A tyrosine near the target's C-terminus, on a helix among aromatic neighbours, is the most distinctive residue of the site studied here. The target was a gamma-glutamylcyclotransferase family protein from an unclassified Catenovulum, possibly just one domain of it, and the binder was a helical minibinder of 79 residues. All structures and binding changes below came from computer prediction, and none was measured in the lab.

Target sequence: MTNIFTYGSLMYAPVWQTIVAGNYHSEPACLDGFIRYGVKNEEYPVVKPNPQAQTQGLIYFNVNSQDLTRLDIFEGEYYQRQTKNLVLAKGETIQADCYILKPDYYDISDNLDWSIQKFEQVGLQNFLAKYNGFNAIQSQ

Starting binder: QIQELAEQVQKVKAELKALKANMSSNPEEAKKQLEAIKPRLKELKEQLNSFAKSVDTFILTRRIRQLEYMVARLLERVQ

The predicted pose of the binder on its target:
Amino acid sequence: MTNIFTYGSLMYAPVWQTIVAGNYHSEPACLDGFIRYGVKNEEYPVVKPNPQAQTQGLIYFNVNSQDLTRLDIFEGEYYQRQTKNLVLAKGETIQADCYILKPDYYDISDNLDWSIQKFEQVGLQNFLAKYNGFNAIQSQ
Amino acid sequence: QIQELAEQVQKVKAELKALKANMSSNPEEAKKQLEAIKPRLKELKEQLNSFAKSVDTFILTRRIRQLEYMVARLLERVQ
């Protein structure tokens, strides 16, 4: 059982529910010391170390090992899963695993802020179309 | 079958990792092998599109896109 911090496409039910079979409680959380950038020619983001930055996202609690394996397969080669301290909305600190961009792949980043608003408005539909065909387009 | 497709994608990943480790010793052979992998990834993606959409097709699509990017990066390094 592992807590998983998400900061991009996995925050959204159409993506999360496609990958995991279980149902998990989730809460808003903040990852200190990491900055969130977009990926060139993709709709999803990465995080890179930056002591001056913070990344807002969502923790899913107590993810089972089978679903964790599916998440690892989904994220693939660009990321390494690492345990970090997260700050909850109430100010409490909790540990969760995060998918951190590997240094070997820093060049995939466009080094531009990844906008949650743009993703919610347009990017999610484009993401689903790229990875799951027409169903994402038809759903909005 | 989707399992066979998943195994072929994994084989390409393993080939790319081995090729990356040995590129400097024979860059012309590495370039030749990278160029041969491109159409294999394209064919796998086309075969995947013929399957009914599922969790597996969604995950494999993302994996193939990541491998295509890796091939492109390695080709830039060997040229």

The starting binder could not be placed on the target with confidence. Each variant was built on the best design so far and compared with it.

## Variant 1: F58L

As a result of F58L, predicted affinity held about level. The swap traded an aromatic ring in the binder's third helix for a smaller hydrophobic side chain. Neither version had a reliable pose, so contacts could not explain the tie, and F58 stayed.

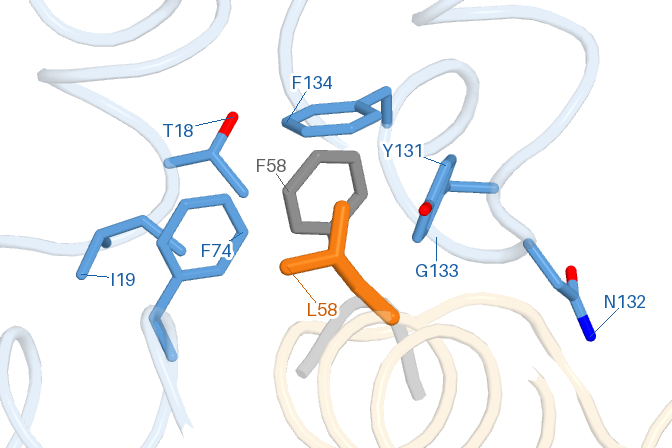
F58L near target I19, F74 and Y131, with the old side chain in gray, the new one in orange and target residues in blue. Throughout, dashed lines are the polar contacts of just the one model drawn; the discussion ignores those that don't recur across predictions.

## Variant 2: F58Q

F58Q appeared detrimental to predicted binding and was dropped. Again there was no trustworthy pose. Since leucine had been tolerated and a polar amide was not, the position may prefer a hydrophobic side chain.

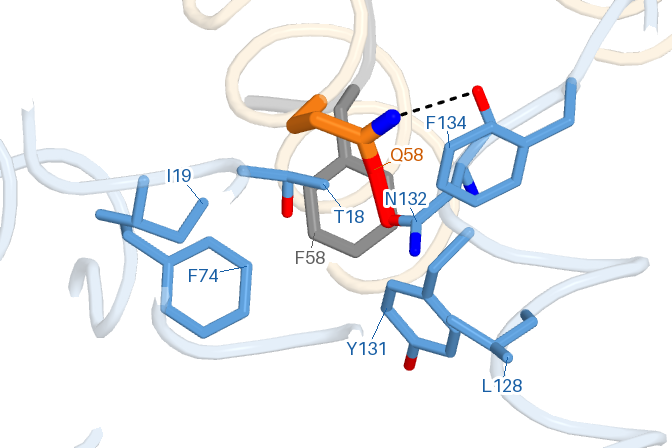
F58Q with target I19, F74, L128 and Y131.

## Variant 3: R62A

With R62A, the binder's modelled affinity fell below that of the starting design. The swap removed a long, positively charged side chain from helix 3. Placement was uncertain before and after, leaving the loss unexplained, and R62 was retained.

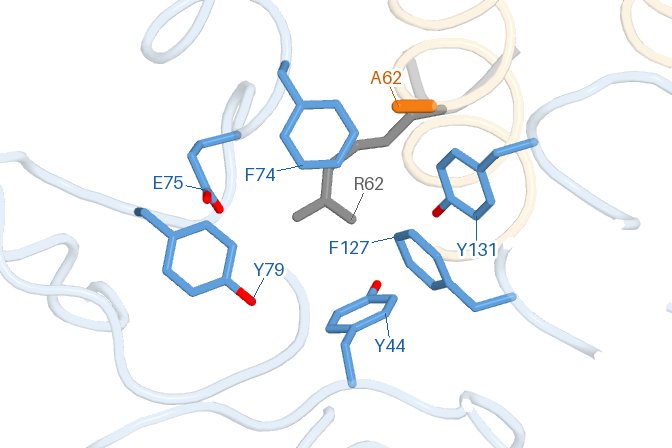
R62A with target Y44, F74, E75 and Y131.

## Variant 4: K20R/V55G

Predicted binding with K20R/V55G improved, and this became the best design so far. The binder now had a confident pose. Its R20, in helix 1, formed a salt bridge and a backbone hydrogen bond with target D104 and lay against D104 and Y105. G55, in helix 3, only grazed target T18 and R70.

Arginine's broad charged tip suits an acidic residue beside a ring, and removing valine may have let helix 3 approach the target. The swaps came together, so neither could be credited alone.

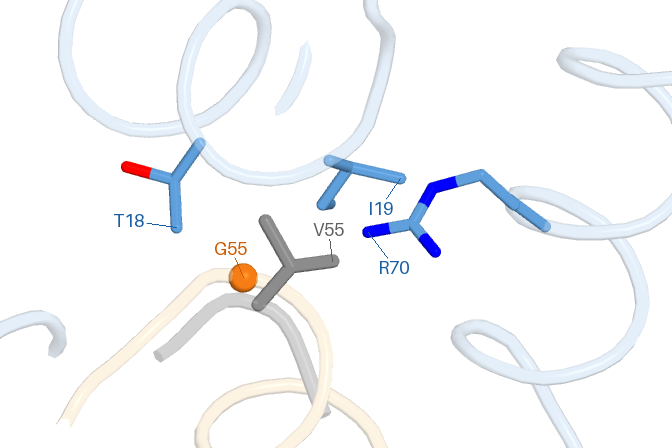
V55G with target T18, I19 and R70.

## Variant 5: F58I

Modelled binding by the F58I variant trailed that of the best design so far. In that design, F58 nestled among target T18, I19, F74, F127, L128 and Y131, a largely hydrophobic pocket. With isoleucine the pose became uncertain. A shorter side chain that branches next to the backbone probably filled the pocket less well, so F58 stayed.

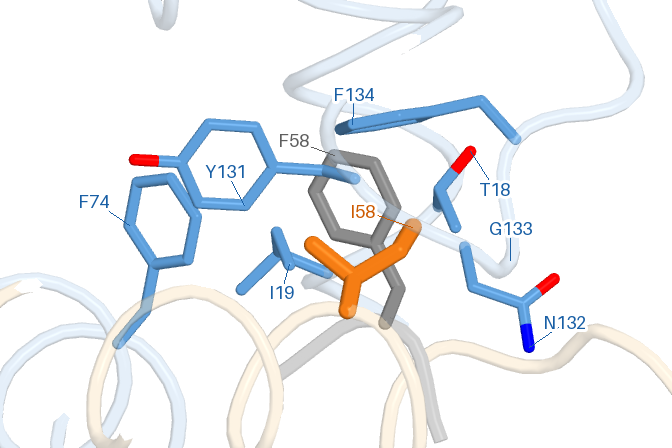
F58I with target T18, I19, F74 and Y131.

## Variant 6: R20Y/G55T

As a result of R20Y/G55T, computed affinity decreased, and the pair was discarded. No dependable pose remained. Tyrosine could not reproduce R20's salt bridge to target D104, while threonine restored a branched side chain where G55 had skimmed target T18 and R70. Either could have been responsible.

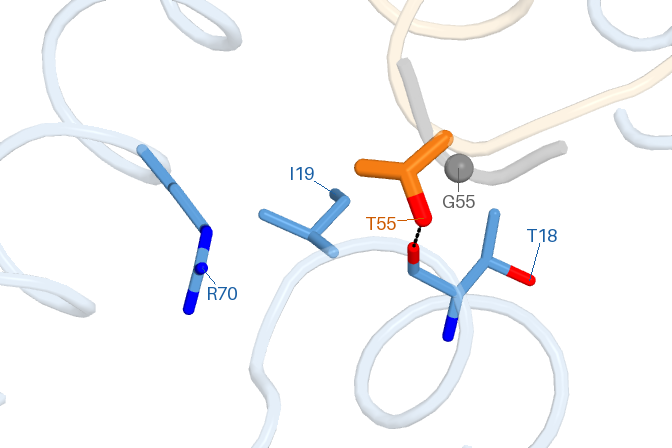
G55T with target T18, I19 and R70.

## Variant 7: R20P/R73M

R20P/R73M appeared highly detrimental to predicted binding and was rejected. The binder's R20 and R73, the latter in helix 3, had paired with target D104 and D107 respectively. The variant lacked both charges and could not be placed reliably. Proline, which has no backbone NH to donate, may also have distorted helix 1.

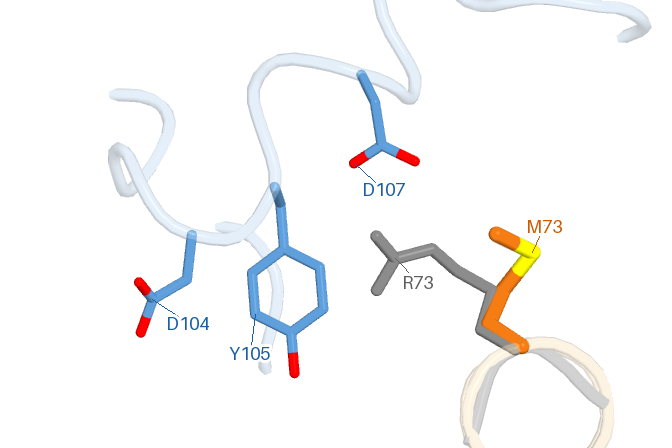
R73M, laid onto the earlier design's pose, with target D104, Y105 and D107.

## Variant 8: M70I

With M70I, predicted affinity was raised, making this the best design so far. In helix 3, the binder's M70 had rested against target E77 alone, whereas I70 also reached Y78 and Y105. The compact hydrophobic side chain probably fitted these rings better than flexible methionine. Binder R20 stopped packing against target D104 but kept its salt bridge.

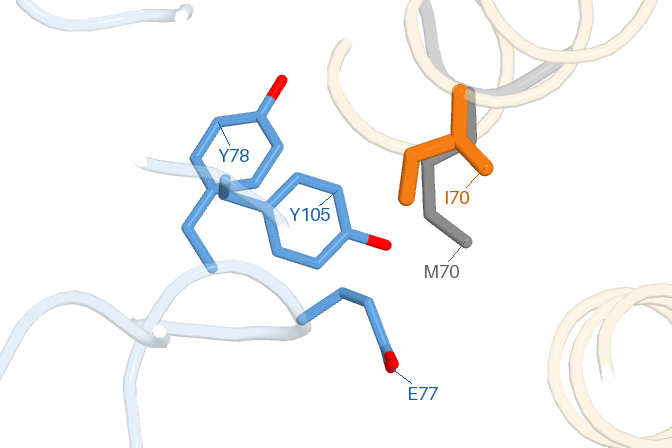
M70I with target E77, Y78 and Y105.

## Variant 9: G55Q/D56Q

Computed binding with G55Q/D56Q worsened sharply, and the swaps were not kept. The binder's D56 had formed a salt bridge with target R70, which neutral glutamine cannot do, and Q55 added bulk beside target T18 and R70. Lost charge, crowding or both may explain why the model no longer settled on a pose.

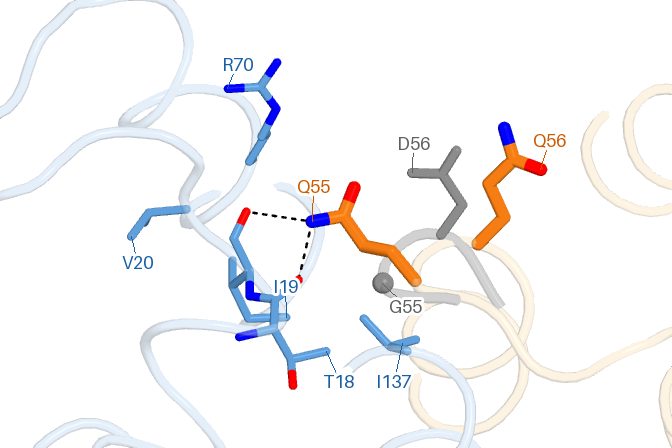
G55Q/D56Q with target T18, I19 and R70.

## Variant 10: I70E/R73Y

Predicted binding by the I70E/R73Y variant fell far short of the best design so far, which stood. E70 touched and hydrogen-bonded to target Y105 but lost isoleucine's packing against E77 and Y78. Y73 leaned on target D107, giving up arginine's salt bridge there, its hydrogen bond to the D104 backbone and its contact with Y105.

Elsewhere, binder R62 and R65 lost hydrogen bonds to target Y131 and the K130 backbone, and binder Q66 shifted its hydrogen bond from E77 to Y78. Adding negative charge and removing positive charge likely suited this acidic region poorly.

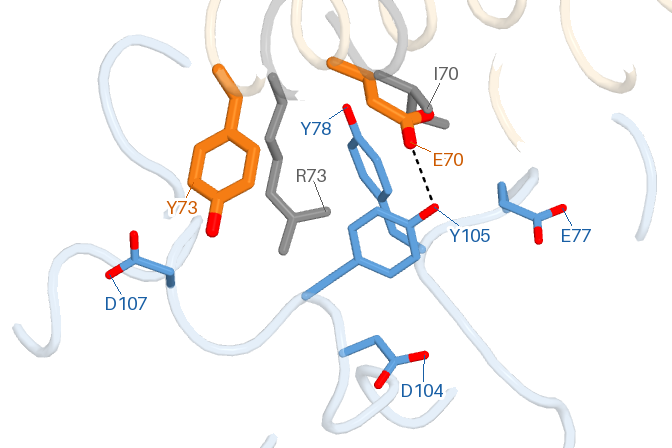
I70E/R73Y with target E77, Y78, D104, Y105 and D107.

## Variant 11: L48D/R62Q

As a result of L48D/R62Q, modelled affinity dropped steeply, and the variant, which had no reliable pose, was set aside. The binder's L48, in helix 2, had packed against target F134, a poor partner for charged aspartate. R62 had lain against target Y44, F74 and Y131, with a salt bridge to E75 and hydrogen bonds to Y131 and the F74 backbone. The two swaps' shares of the loss could not be separated.

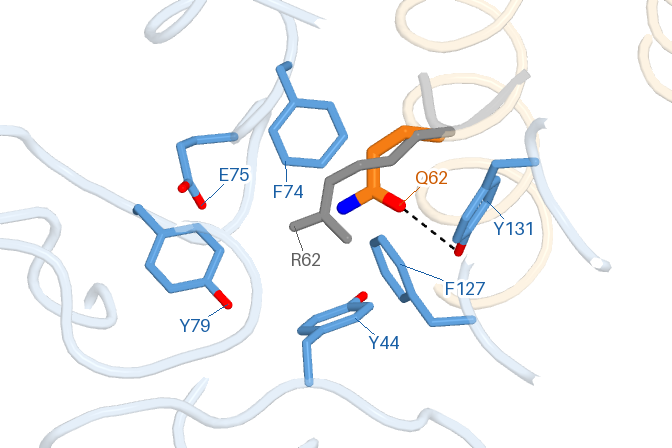
R62Q with target Y44, F74, E75 and Y131.

## Variant 12: K45Y/I59F

K45Y/I59F appeared very harmful to predicted binding and was not carried forward. The binder's K45, in helix 2, had touched target F134, and I59, in helix 3, had fitted among target I19, R70, I73 and F74. With rings at both positions the placement became doubtful. Phenylalanine may have been too large for isoleucine's space, though Y45 could also have contributed.

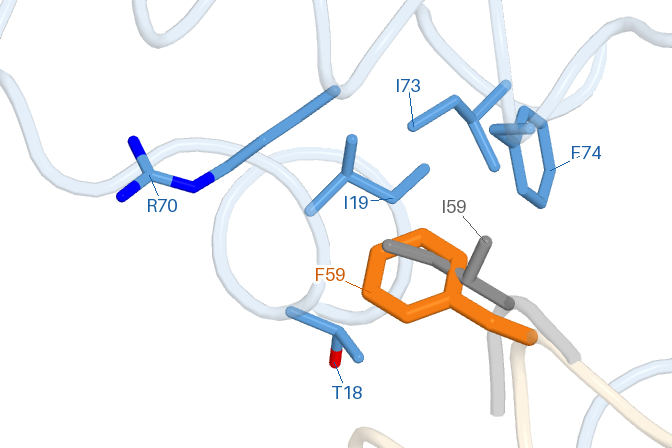
I59F with target I19, R70, I73 and F74.

## Variant 13: R20W/G55D

With R20W/G55D, expected affinity was greatly lowered, so the best design so far stood. R20 had held a salt bridge to target D104 and a hydrogen bond to Y105, and the variant had no convincing pose. Tryptophan removed the charge, while aspartate's possible attraction to target R70 did not rescue the pair. This again fitted a preference for arginine at 20, little bulk at 55, or both.

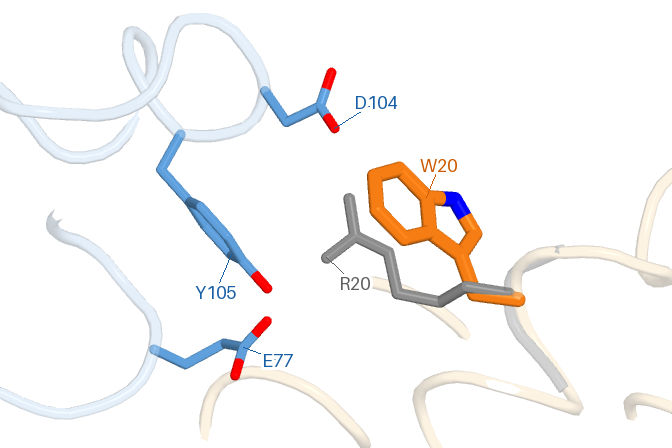
R20W, laid onto the earlier design's pose, with target E77, D104 and Y105.

## Variant 14: T61S/I70T

Predicted binding with T61S/I70T worsened greatly, and both swaps were dropped. In helix 3, T61 had packed against target Y131, G133 and F134, but serine kept only Y131. T70 just brushed target Y78 and Y105 and no longer reached E77. Binder R65 gained a salt bridge to target E42, though it and R62 lost their hydrogen bonds to K130 and Y131. Both swaps removed nonpolar surface next to aromatic rings, a plausible source of the loss.

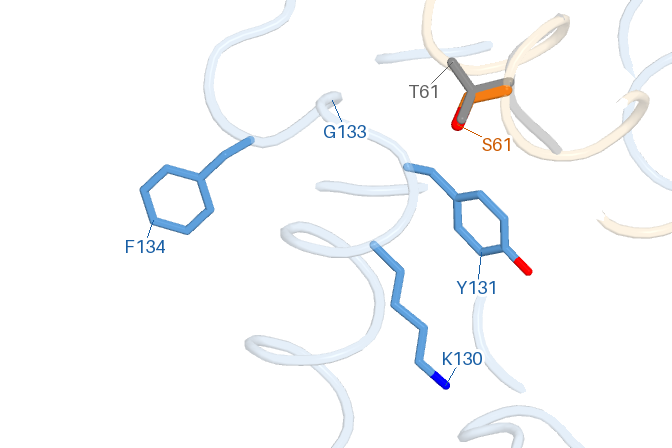
T61S with target K130, Y131, G133 and F134.

## Variant 15: I59Y/I70Q

Computed binding by the I59Y/I70Q variant lagged far behind that of the best design so far, and both isoleucines stayed. The variant could not be docked with confidence. Tyrosine put a large ring where I59 had fitted against target I19, I73 and F74, and glutamine put a polar group beside target Y78 and Y105. Both echoed earlier losses, though neither swap was tested alone.

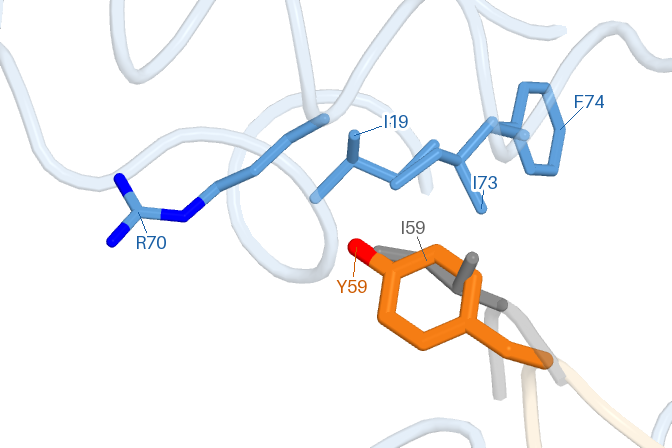
I59Y with target I19, R70, I73 and F74.

## Variant 16: K53P/R73V

As a result of K53P/R73V, predicted affinity decreased greatly, and the pair was rejected. K53, in the binder's loop before helix 3, had packed against target N132, which proline scarcely reached. V73 made only glancing contact with target D107 and lost arginine's interactions with D104, Y105 and D107.

Binder R20 also lost its salt bridge to D104, and R62 and R65 lost hydrogen bonds, although R65 gained a salt bridge to target E42. A weaker hold on the target's aspartates was a likely contributor.

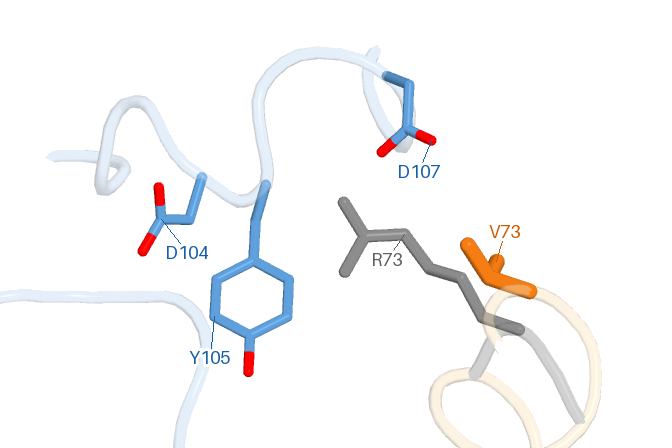
R73V with target D104, Y105 and D107.

## Variant 17: R62I

R62I appeared strongly detrimental to modelled binding and was discarded. Isoleucine could not supply arginine's salt bridge to target E75 or its hydrogen bonds to F74 and Y131, and the pose became unreliable. Those lost bonds, or an awkward fit of the branched side chain between the rings, may have been the cause.

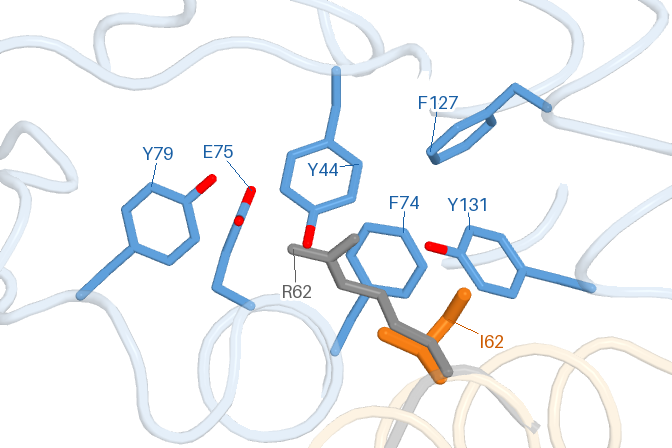
R62I, laid onto the earlier design's pose, with target Y44, F74, E75 and Y131.

## Variant 18: Y69H

With Y69H, predicted affinity was neither clearly raised nor lowered, and Y69 was kept. This helix 3 tyrosine had packed against target Y78 and I108, whereas histidine hydrogen-bonded to target E42. Binder F58 also lost touch with target F127. The new polar contact may have roughly offset the lost packing.

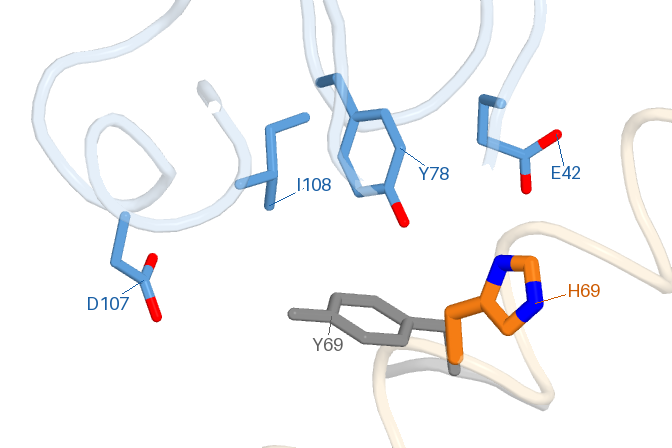
Y69H with target E42, Y78 and I108.

## Variant 19: R62A/R63N

Predicted binding with R62A/R63N improved greatly, and the pair was adopted. A62 still packed against target F74 and Y131, but gave up arginine's salt bridge, hydrogen bonds and contact with Y44. Next to it in helix 3, R63 had lain against target I73 and G76, while N63 hydrogen-bonded to the I73 backbone.

Elsewhere, binder N49 came against target N135, and binder Q66 against G76. Binder R65 exchanged its hydrogen bond to the K130 backbone for a salt bridge to E42.

Shortening both side chains may have let the helix seat more snugly, so R62's polar bonds were apparently dispensable here. R62A alone had lowered predicted binding, but in the starting design, which lacked a reliable pose. The gain therefore could not be assigned to either swap.

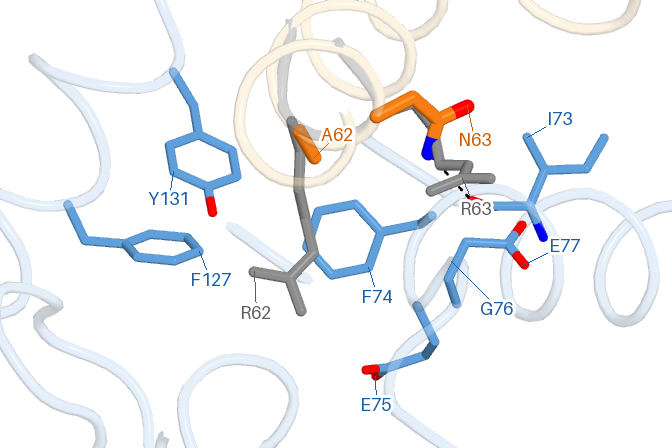
R62A/R63N with target I73, F74, E75, G76 and Y131.

## The final design

The best design overall was variant 19, carrying K20R/V55G/R62A/R63N/M70I. It had a confidently modelled interface and was predicted to bind far better than the starting design.

Final binder: QIQELAEQVQKVKAELKALRANMSSNPEEAKKQLEAIKPRLKELKEQLNSFAKSGDTFILTANIRQLEYIVARLLERVQ

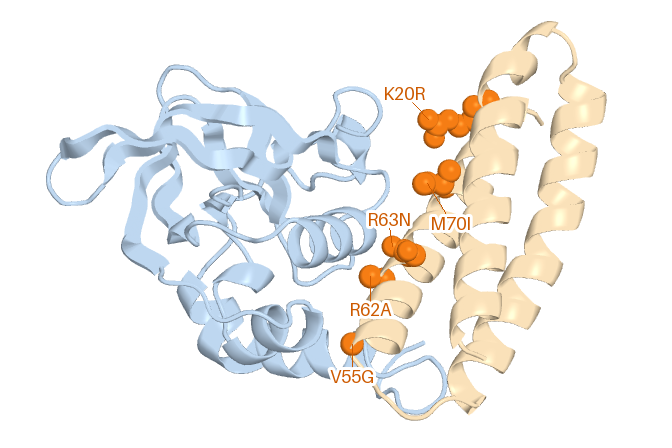
The final complex, with the target in pale blue, the binder in pale orange and side chains that differ from the start as orange spheres.

## What the target wants

The predictions favored a binder whose third helix carried the interface through well-fitted hydrophobic side chains. They preferred phenylalanine at 58, in the pocket formed by target I19, F74, F127, L128 and Y131, and isoleucine at 70, against target Y78 and Y105. I59 packed against target I73 and F74, while binder L48 and T61 covered target F134. Position 69 accepted either tyrosine or histidine.

Around this core, the favored design matched the target's charges: binder R73 to D107, R65 to E42, K13 to E77 and D56 to R70. R20 sat by target D104 and Y105, ending with only a hydrogen bond to the tyrosine. Glycine at 55 and the pairing of alanine at 62 with asparagine at 63 suggested that short side chains suit the closest approaches.

The predictions disfavored isoleucine at 58 or 62 and glutamine at 58. They also went against variants with rings at 59, larger residues at 55, polar residues at 48 or 70, or no charge at 20, 56 or 73, although those swaps were only tried in pairs and their individual effects remained uncertain.